# Fitting a nanobody to a RidA family protein

How does a binder grip a site that combines a strand's backbone, a greasy helix face and an acidic loop? Each asks for different chemistry, and polar groups that give up water need new partners. Here the target is a RidA family protein and the binder is a nanobody.

Target sequence: MRVGNTVYLAAQTPVVPETNEVAEGGFEGQLHQTFRNLRAMAQACDCTLANVVQVTVYITDISKFGTMNSIMAEYFPQPYPARTTVGAASLARGTMVAIDAILALPD

Starting nanobody: QVQLQESGGGLVQAGGSLRLSCAASGSNVRVLTMGWYRQAPGKLRELVAAITRRGRARYADSVKGRFTISRDNAKNTVYLQMNSLKAEDTAVYYCNALVLEDGFAQWYWGQGTQVTVSS

Here is the predicted structure of the unmutated complex.
Amino acid sequence: MRVGNTVYLAAQTPVVPETNEVAEGGFEGQLHQTFRNLRAMAQACDCTLANVVQVTVYITDISKFGTMNSIMAEYFPQPYPARTTVGAASLARGTMVAIDAILALPD
Amino acid sequence: QVQLQESGGGLVQAGGSLRLSCAASGSNVRVLTMGWYRQAPGKLRELVAAITRRGRARYADSVKGRFTISRDNAKNTVYLQMNSLKAEDTAVYYCNALVLEDGFAQWYWGQGTQVTVSS
């Protein structure tokens, strides 16, 4: 059995780290903050978002799928990670989005 | 279970120096980023410095040039050299670490160590 260089991250939320408040700006504001938090987490692993091999995106409003795609493309280089998008009835703290991810460490 | 053990806090006069240490212990773990946060009474906990496993450091603006973070990966220990201390550096200092266990990365926190800077 090999664990290897795979890291499973806890879900990232749209919370602003400096204030511990949910980001303003509705779905788009929350999604941008969640991607920034994921990027910071990748950096904590000595990685970038290029090392993300899979994401699961939880959204409370599936009609936002197109917006989610457009914003995600601003953060991830090609090749894009494998992605699953799930409509959730609700998320913690009344947030609209959460993302968990799997990283492949470069070492 | 991972534990973080801080040491090195205390009382020091303004302009003085202290060196904090924090060791992460646990079997079958890989310690990634380690760092120091501080919290003064009535204030939010704030980042002081963090260092990745590869040695990339970052600092809060308020301590840049005065504090130096370093680590010893063989001992899973992070250090904070605090020079030119000011009264506003008085706080409880917390060590944290991102630790990979069985493929899952989680943050762990120490209990904190008091640093008091007298004028």
């Amino acid at each position: 059995m090999r664990v290897g260089n795979t890291v499973y991250l806890a879900a990232q939320t749209p919370v602003v780290p400096e204030t511990n408040e949910v980001a303003e700006g509705g779905f788009e504001g929350q999604l941008h903050q969640t991607f920034r938090n994921l990027r910071a987490m990748a950096q904590a692993c000595d990685c970038t978002l290029a090392n993300v091999v899979q994401v699961t995106v939880y959204i409370t409003d599936i009609s936002k799928f197109g917006t989610m795609n457009s914003i995600m493309a601003e953060y991830f280089p090609q090749p894009y990670p494998a992605r699953t998008t799930v409509g959730a009835a609700s998320l913690a703290r009344g947030t609209m989005v959460a993302i968990d991810a799997i990283l492949a460490l470069p070492d | 279970q991972v534990q973080l053990q801080e040491s090195g806090g205390g009382l020091v006069q303004a302009g003085g120096s202290l060196r904090l240490s924090c060791a992460a212990s646990g079997s079958n773990v890989r310690v990634l980023t380690m760092g120091w946060y501080r919290q003064a009474p009535g204030k939010l906990r704030e980042l002081v410095a963090a260092i990745t496993r590869r040695g990339r450091a970052r600092y809060a603006d308020s301590v840049k040039g005065r504090f130096t973070i370093s680590r010893d990966n063989a001992k899973n220990t992070v250090y904070l050299q605090m020079n030119s201390l000011k009264a506003e550096d008085t706080a409880v200092y917390y060590c944290n670490a991102l630790v990979l266990e069985d493929g899952f990365a989680q943050w762990y926190w120490g209990q904190g160590t008091q640093v008091t800077v007298s004028s």

All structures are computed, and each edit's effect is inferred from the predicted interface rather than measured. Numbering is sequential along each chain, with no antibody scheme.

At the start, the binder's CDR3 loop pairs with the backbone of target Tyr8 and covers target Met41 and Ala44, CDR1 meets the helix's end, and CDR2 engages target Asp46. Each step edits the template, the best design so far.

## Step 1: T33A, R56K

Binder Thr33 rests on target Ala44 and hydrogen-bonds to its backbone, while binder Arg56 grazes target Asp46. What happens when they become alanine and lysine?

The pair is predicted to be beneficial and enters the template. Ala33 still touches Ala44, without the bond. Binder Thr52 reaches Ala44 as binder Leu98 leaves it, and framework residues Leu44 and Arg45 gain contacts with target Thr19 and Pro17. A smaller residue 33 may let the nanobody settle differently, though neither edit is tested alone.

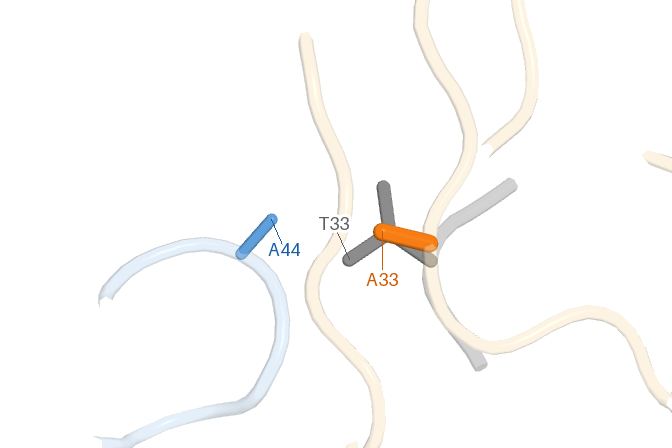
T33A beside target Ala44, with the old side chain gray, the new one orange and the target blue. Only one of the repeated predictions is pictured each time, with dashes for its possible hydrogen bonds; the discussion ignores those that don't recur across predictions.

## Step 2: R53Y, R54N, L98S, G103D

Binder Arg53 hydrogen-bonds to target Ala44, Cys45, Asp46 and Pro106, and Arg54 to target Asp46 and Asp107. Leu98 touches target Met41, and Gly103 pairs with target Tyr8. Can these four be exchanged?

The variant underperforms badly in silico and cannot be placed reliably. Disrupting Arg53's network is one plausible cause.

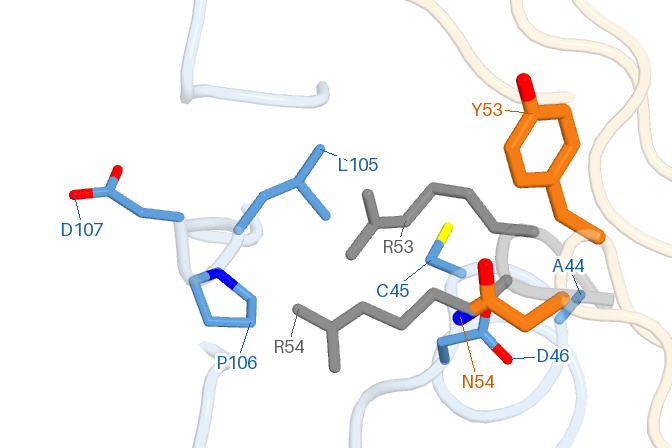
R53Y and R54N near target Cys45, Asp46 and Pro106.

## Step 3: R30Y, R54N, A105L, W107Y

Binder Arg30 brushes target Asn5 and Leu105, and Arg54 holds target Asp46. Ala105 pairs with target Tyr8 and Ala10, while Trp107 covers target Met41 and Ala44. How do their replacements fare?

They are predicted to be strongly deleterious, leaving no dependable pose. Leucine may crowd the paired strands, and tyrosine may cover less of the helix.

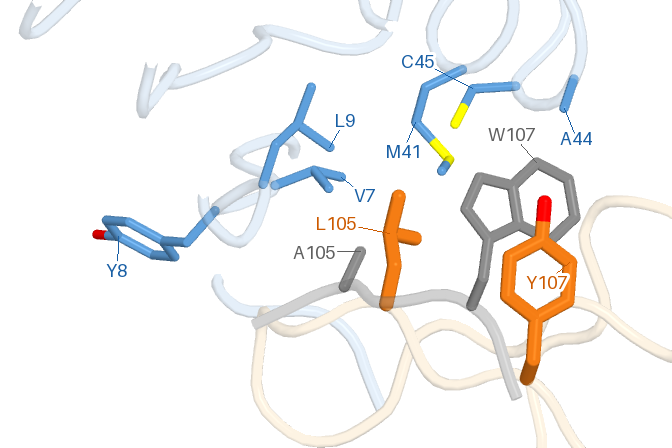
A105L and W107Y with target Tyr8, Met41 and Ala44.

## Step 4: R30N, K56G

Binder Arg30 only skims target Asn5 and Leu105, as Lys56 does target Asp46. Does replacing them matter?

In silico, the pair underperforms by a wide margin, and its placement is uncertain. Such faint contacts do not explain this, though losing two positive charges near an acidic loop might.

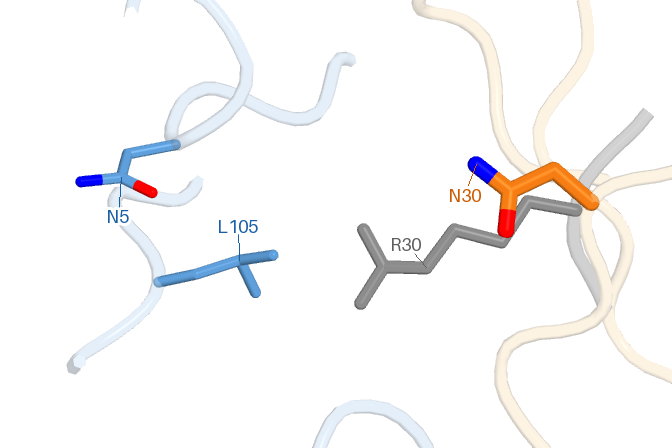
R30N beside target Asn5 and Leu105.

## Step 5: R54Q, L100M, A105E, W107Y

Binder Arg54 meets target Asp46, Leu100 lies against target Val7, Ala105 pairs with the target strand, and Trp107 covers the helix. What does a more polar set do?

The predicted effect is severely deleterious, and no clear pose emerges. Glutamate at 105 may bring an unpartnered charge into nonpolar surroundings.

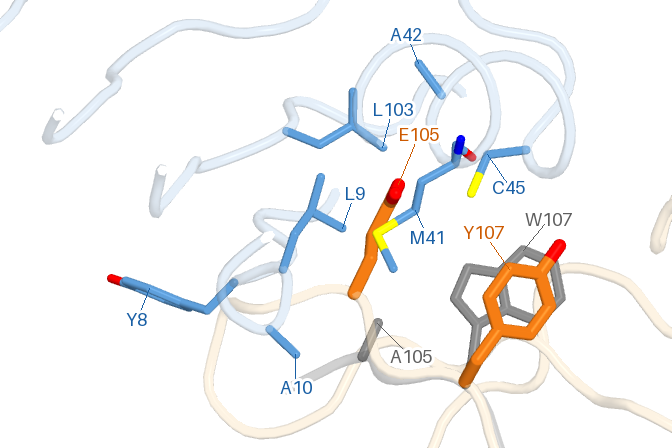
W107Y and A105E, laid onto the template's pose, near target Tyr8, Ala10 and Met41.

## Step 6: T52D, L98K

Binder Thr52 hydrogen-bonds to target Asp46, and Leu98 leans on target Met41. Can these positions carry charges?

This pair falls far behind the template in silico, with no trustworthy placement. Aspartate probably repels Asp46, and lysine may suit the greasy methionine poorly.

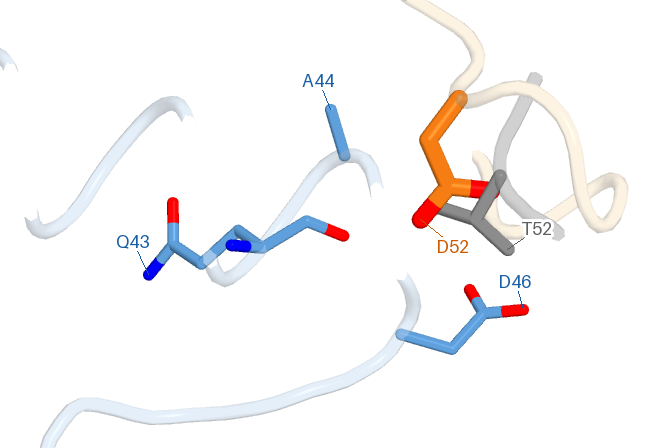
T52D near target Gln43, Ala44 and Asp46.

## Step 7: A33K, R53F

Binder Ala33 sits against target Ala44, while Arg53 bonds to the backbone of target Cys45 and Pro106. What if they become lysine and phenylalanine?

The edits are predicted to be highly deleterious, and the pose is unresolved. Lysine may not fit, and a phenyl ring cannot reproduce arginine's side-chain hydrogen bonds.

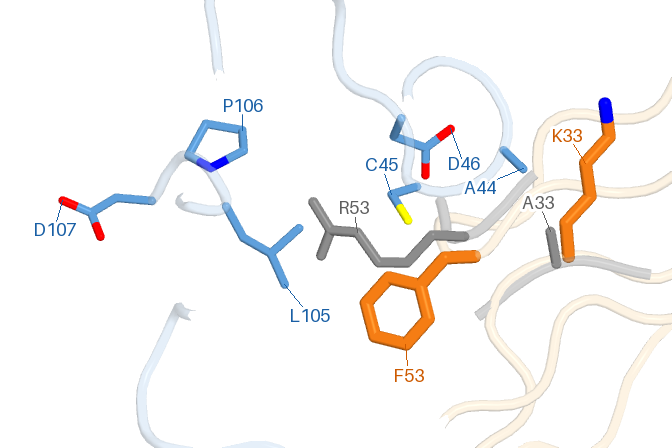
R53F and A33K with target Ala44, Cys45 and Pro106.

## Step 8: R30Y, F104L

Binder Arg30 lightly touches target Asn5 and Leu105, and Phe104 lies over target Tyr8 and Ala10. What comes of adding one ring and removing another?

The variant underperforms in silico. Leu104 keeps both contacts, but Tyr30 finds no steady partner. Binder Leu98 regains target Ala44, Leu32 leaves target Cys45, and Arg53 loses its bonds to both. That loosening at the helix's end may be the cost.

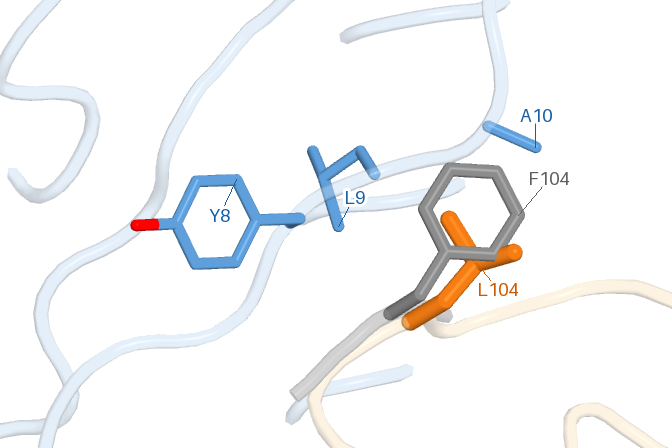
F104L against target Tyr8, Leu9 and Ala10.

## Step 9: R30G, T52A, L98F, A105S

Binder Arg30 sits at the rim, Thr52 bonds to target Asp46, Leu98 meets target Met41, and Ala105 pairs with the strand. How does the site receive these edits?

A large deleterious effect is predicted, with no reliable pose. Alanine lacks Thr52's bonding hydroxyl, and phenylalanine may crowd the helix.

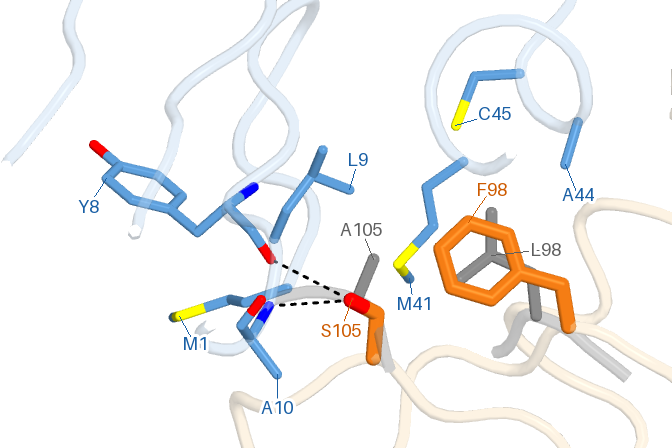
A105S and L98F near target Tyr8, Ala10 and Met41.

## Step 10: L98N, Q106I

Binder Leu98 contacts target Met41, and Gln106 grazes target Ala10. Can the first turn polar and the second nonpolar?

The result underperforms heavily in silico, and its position on the target is unclear. Asparagine is probably a poorer neighbor for methionine.

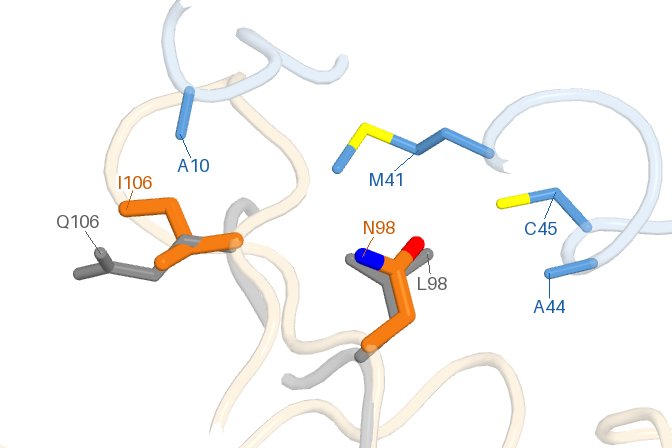
L98N and Q106I, laid onto the template's pose, with target Ala10 and Met41.

## Step 11: N28T, R30F, R54L, F104L

Binder Asn28 has no steady contact and Arg30 only faint ones. Arg54 bonds to target Asp46 and Asp107, and Phe104 covers target Tyr8 and Ala10. What does a greasier set bring?

It is predicted to be strongly deleterious. Leu54 keeps Asp46 but loses Asp107, and Leu104 retains only Ala10. Binder Arg53 again loses its bonds to target Ala44 and Cys45, which may matter alongside the lost positive charges.

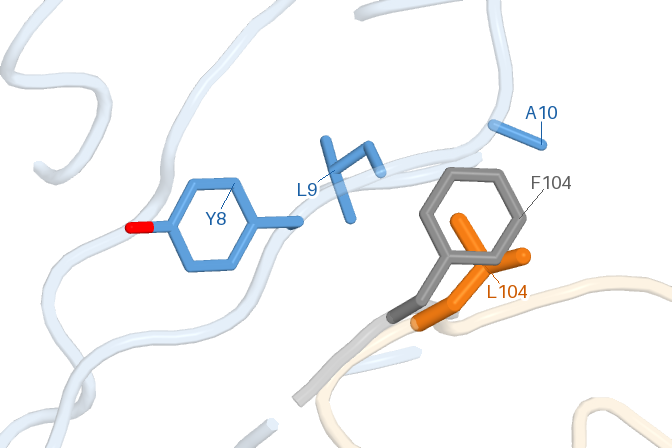
F104L beside target Tyr8, Leu9 and Ala10.

## Step 12: L32Y, L98I, G103L, Q106H

Binder Leu32 and Leu98 touch target Cys45 and Met41, Gly103 pairs with target Tyr8, and Gln106 brushes target Ala10. Do new shapes suit these places?

In silico the variant greatly underperforms, giving no credible pose. Added bulk at 32 or 103 could interfere, but the cause is not isolated.

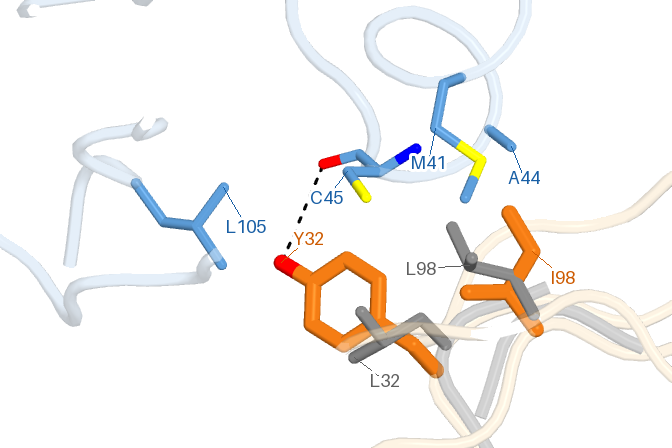
L32Y and L98I near target Met41, Ala44 and Cys45.

## Step 13: R30H, T52G, K56Y, A105L

Binder Arg30 and Lys56 skim the target, Thr52 bonds to target Asp46, and Ala105 pairs with target Tyr8 and Ala10. What follows when all four change?

The prediction is sharply deleterious, with no settled placement. The missing hydroxyl, lost charges and bulk at 105 are all suspects.

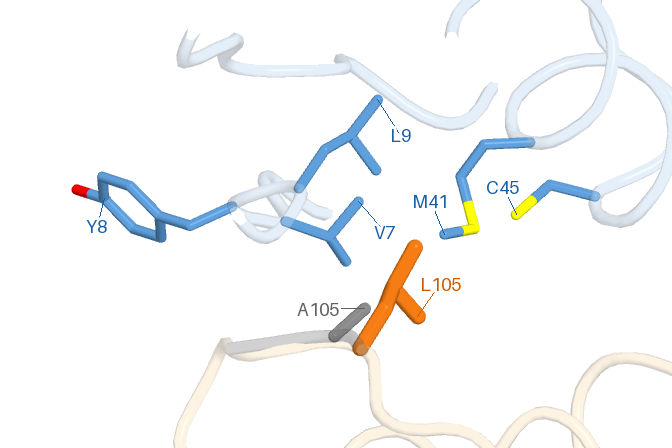
A105L among target Val7, Tyr8, Leu9 and Met41.

## Step 14: V29F, R54K, K56T, F104L

Binder Val29 has no steady contact, Arg54 bonds to target Asp46 and Asp107, Lys56 grazes Asp46, and Phe104 covers target Tyr8 and Ala10. How does this combination fare?

It outperforms the template in silico, and all four edits carry forward. Lys54 holds Asp46 without the Asp107 bond, Thr56 still grazes Asp46, and Leu104 keeps both partners. Phe29 makes no steady contact, and binder Leu32 leaves target Cys45. These contacts do not explain the gain, though keeping a positive charge at 54 and Arg53's network may make the edits tolerable.

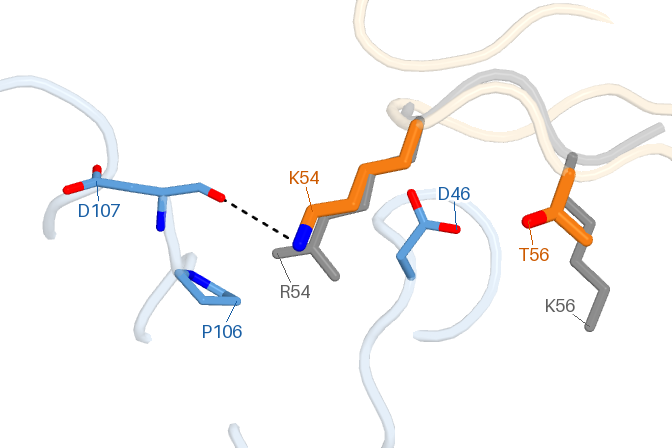
R54K and K56T near target Asp46, Pro106 and Asp107.

## Step 15: R30F, R53N

Binder Arg30 now lacks a steady contact, while Arg53 ties together target Ala44, Cys45, Asp46, Leu105 and Pro106. Can phenylalanine and asparagine stand in?

The pair is predicted to be severely deleterious. Phe30 finds no partner, Asn53 merely brushes Asp46, and binder Lys54 loses its backbone bond there. Binder Thr56 gains a bond to Asp46 and Leu98 reaches Ala44, but asparagine seems too short to replace arginine's network.

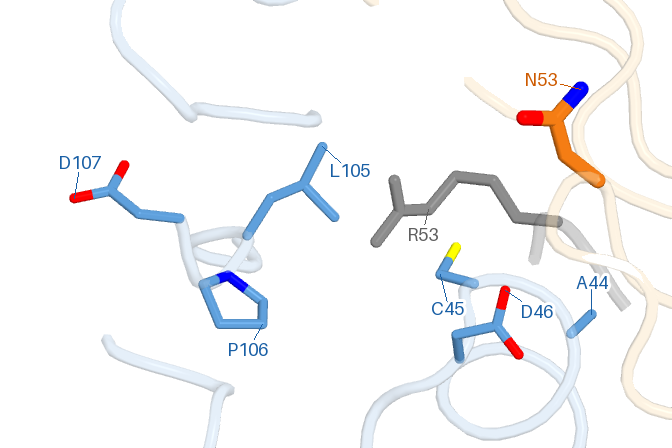
R53N with target Cys45, Asp46 and Pro106.

## Step 16: R53S, L100I, G103E, Q106V

Binder Arg53 grips the helix's end, Leu100 touches target Val7, Gly103 pairs with target Tyr8, and Gln106 skims target Ala10 and Met41. What do these replacements yield?

The variant underperforms by far in silico. The edited CDR3 residues keep their contacts, but Ser53 only grazes target Asp46, and binder Lys54 loses its backbone bond to it. This points to R53S as the likeliest cause.

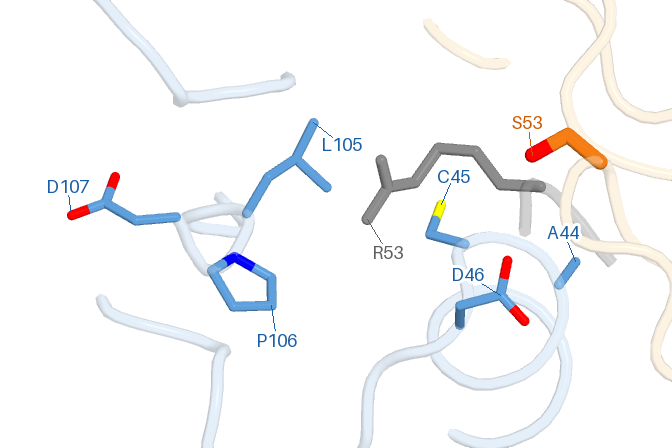
R53S near target Cys45, Asp46 and Pro106.

## What this target wants

The best design is the template from step 14, carrying V29F, T33A, R54K, R56T and F104L. It far outperforms the start in silico, and its interface is predicted with moderate confidence.

Final nanobody: QVQLQESGGGLVQAGGSLRLSCAASGSNFRVLAMGWYRQAPGKLRELVAAITRKGTARYADSVKGRFTISRDNAKNTVYLQMNSLKAEDTAVYYCNALVLEDGLAQWYWGQGTQVTVSS

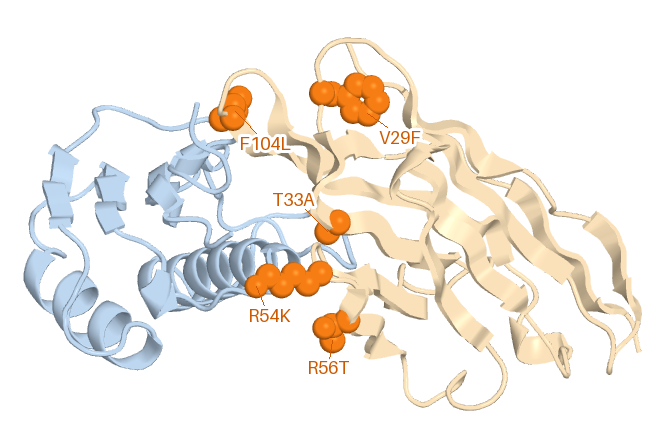
The final complex, with the target pale blue, the binder pale orange and side chains that differ from the start as orange spheres.

The predictions favor a CDR3 that pairs its backbone with target Tyr8 and Ala10 through small residues, Gly103 and Ala105. Nonpolar side chains surround that pairing: binder Leu100 on target Val7, leucine or phenylalanine at 104 over the strand, and Leu98 and Trp107 on target Met41. Binder Ala33 fits against target Ala44, while framework Leu44 and Arg45 meet the target loop from Pro17 to Thr19.

In CDR2, they favor a hydroxyl at 52 and a positive residue at 54 beside target Asp46, with Arg53 reaching the backbone of target Cys45 and Pro106.

They disfavor variants that replace binder Arg53, Thr52 or Leu98, enlarge Ala105, or shrink Trp107. Every variant lacking Arg30 also underperforms, despite its scant contact. Because the edits always come in groups, each of these single-position preferences remains an inference.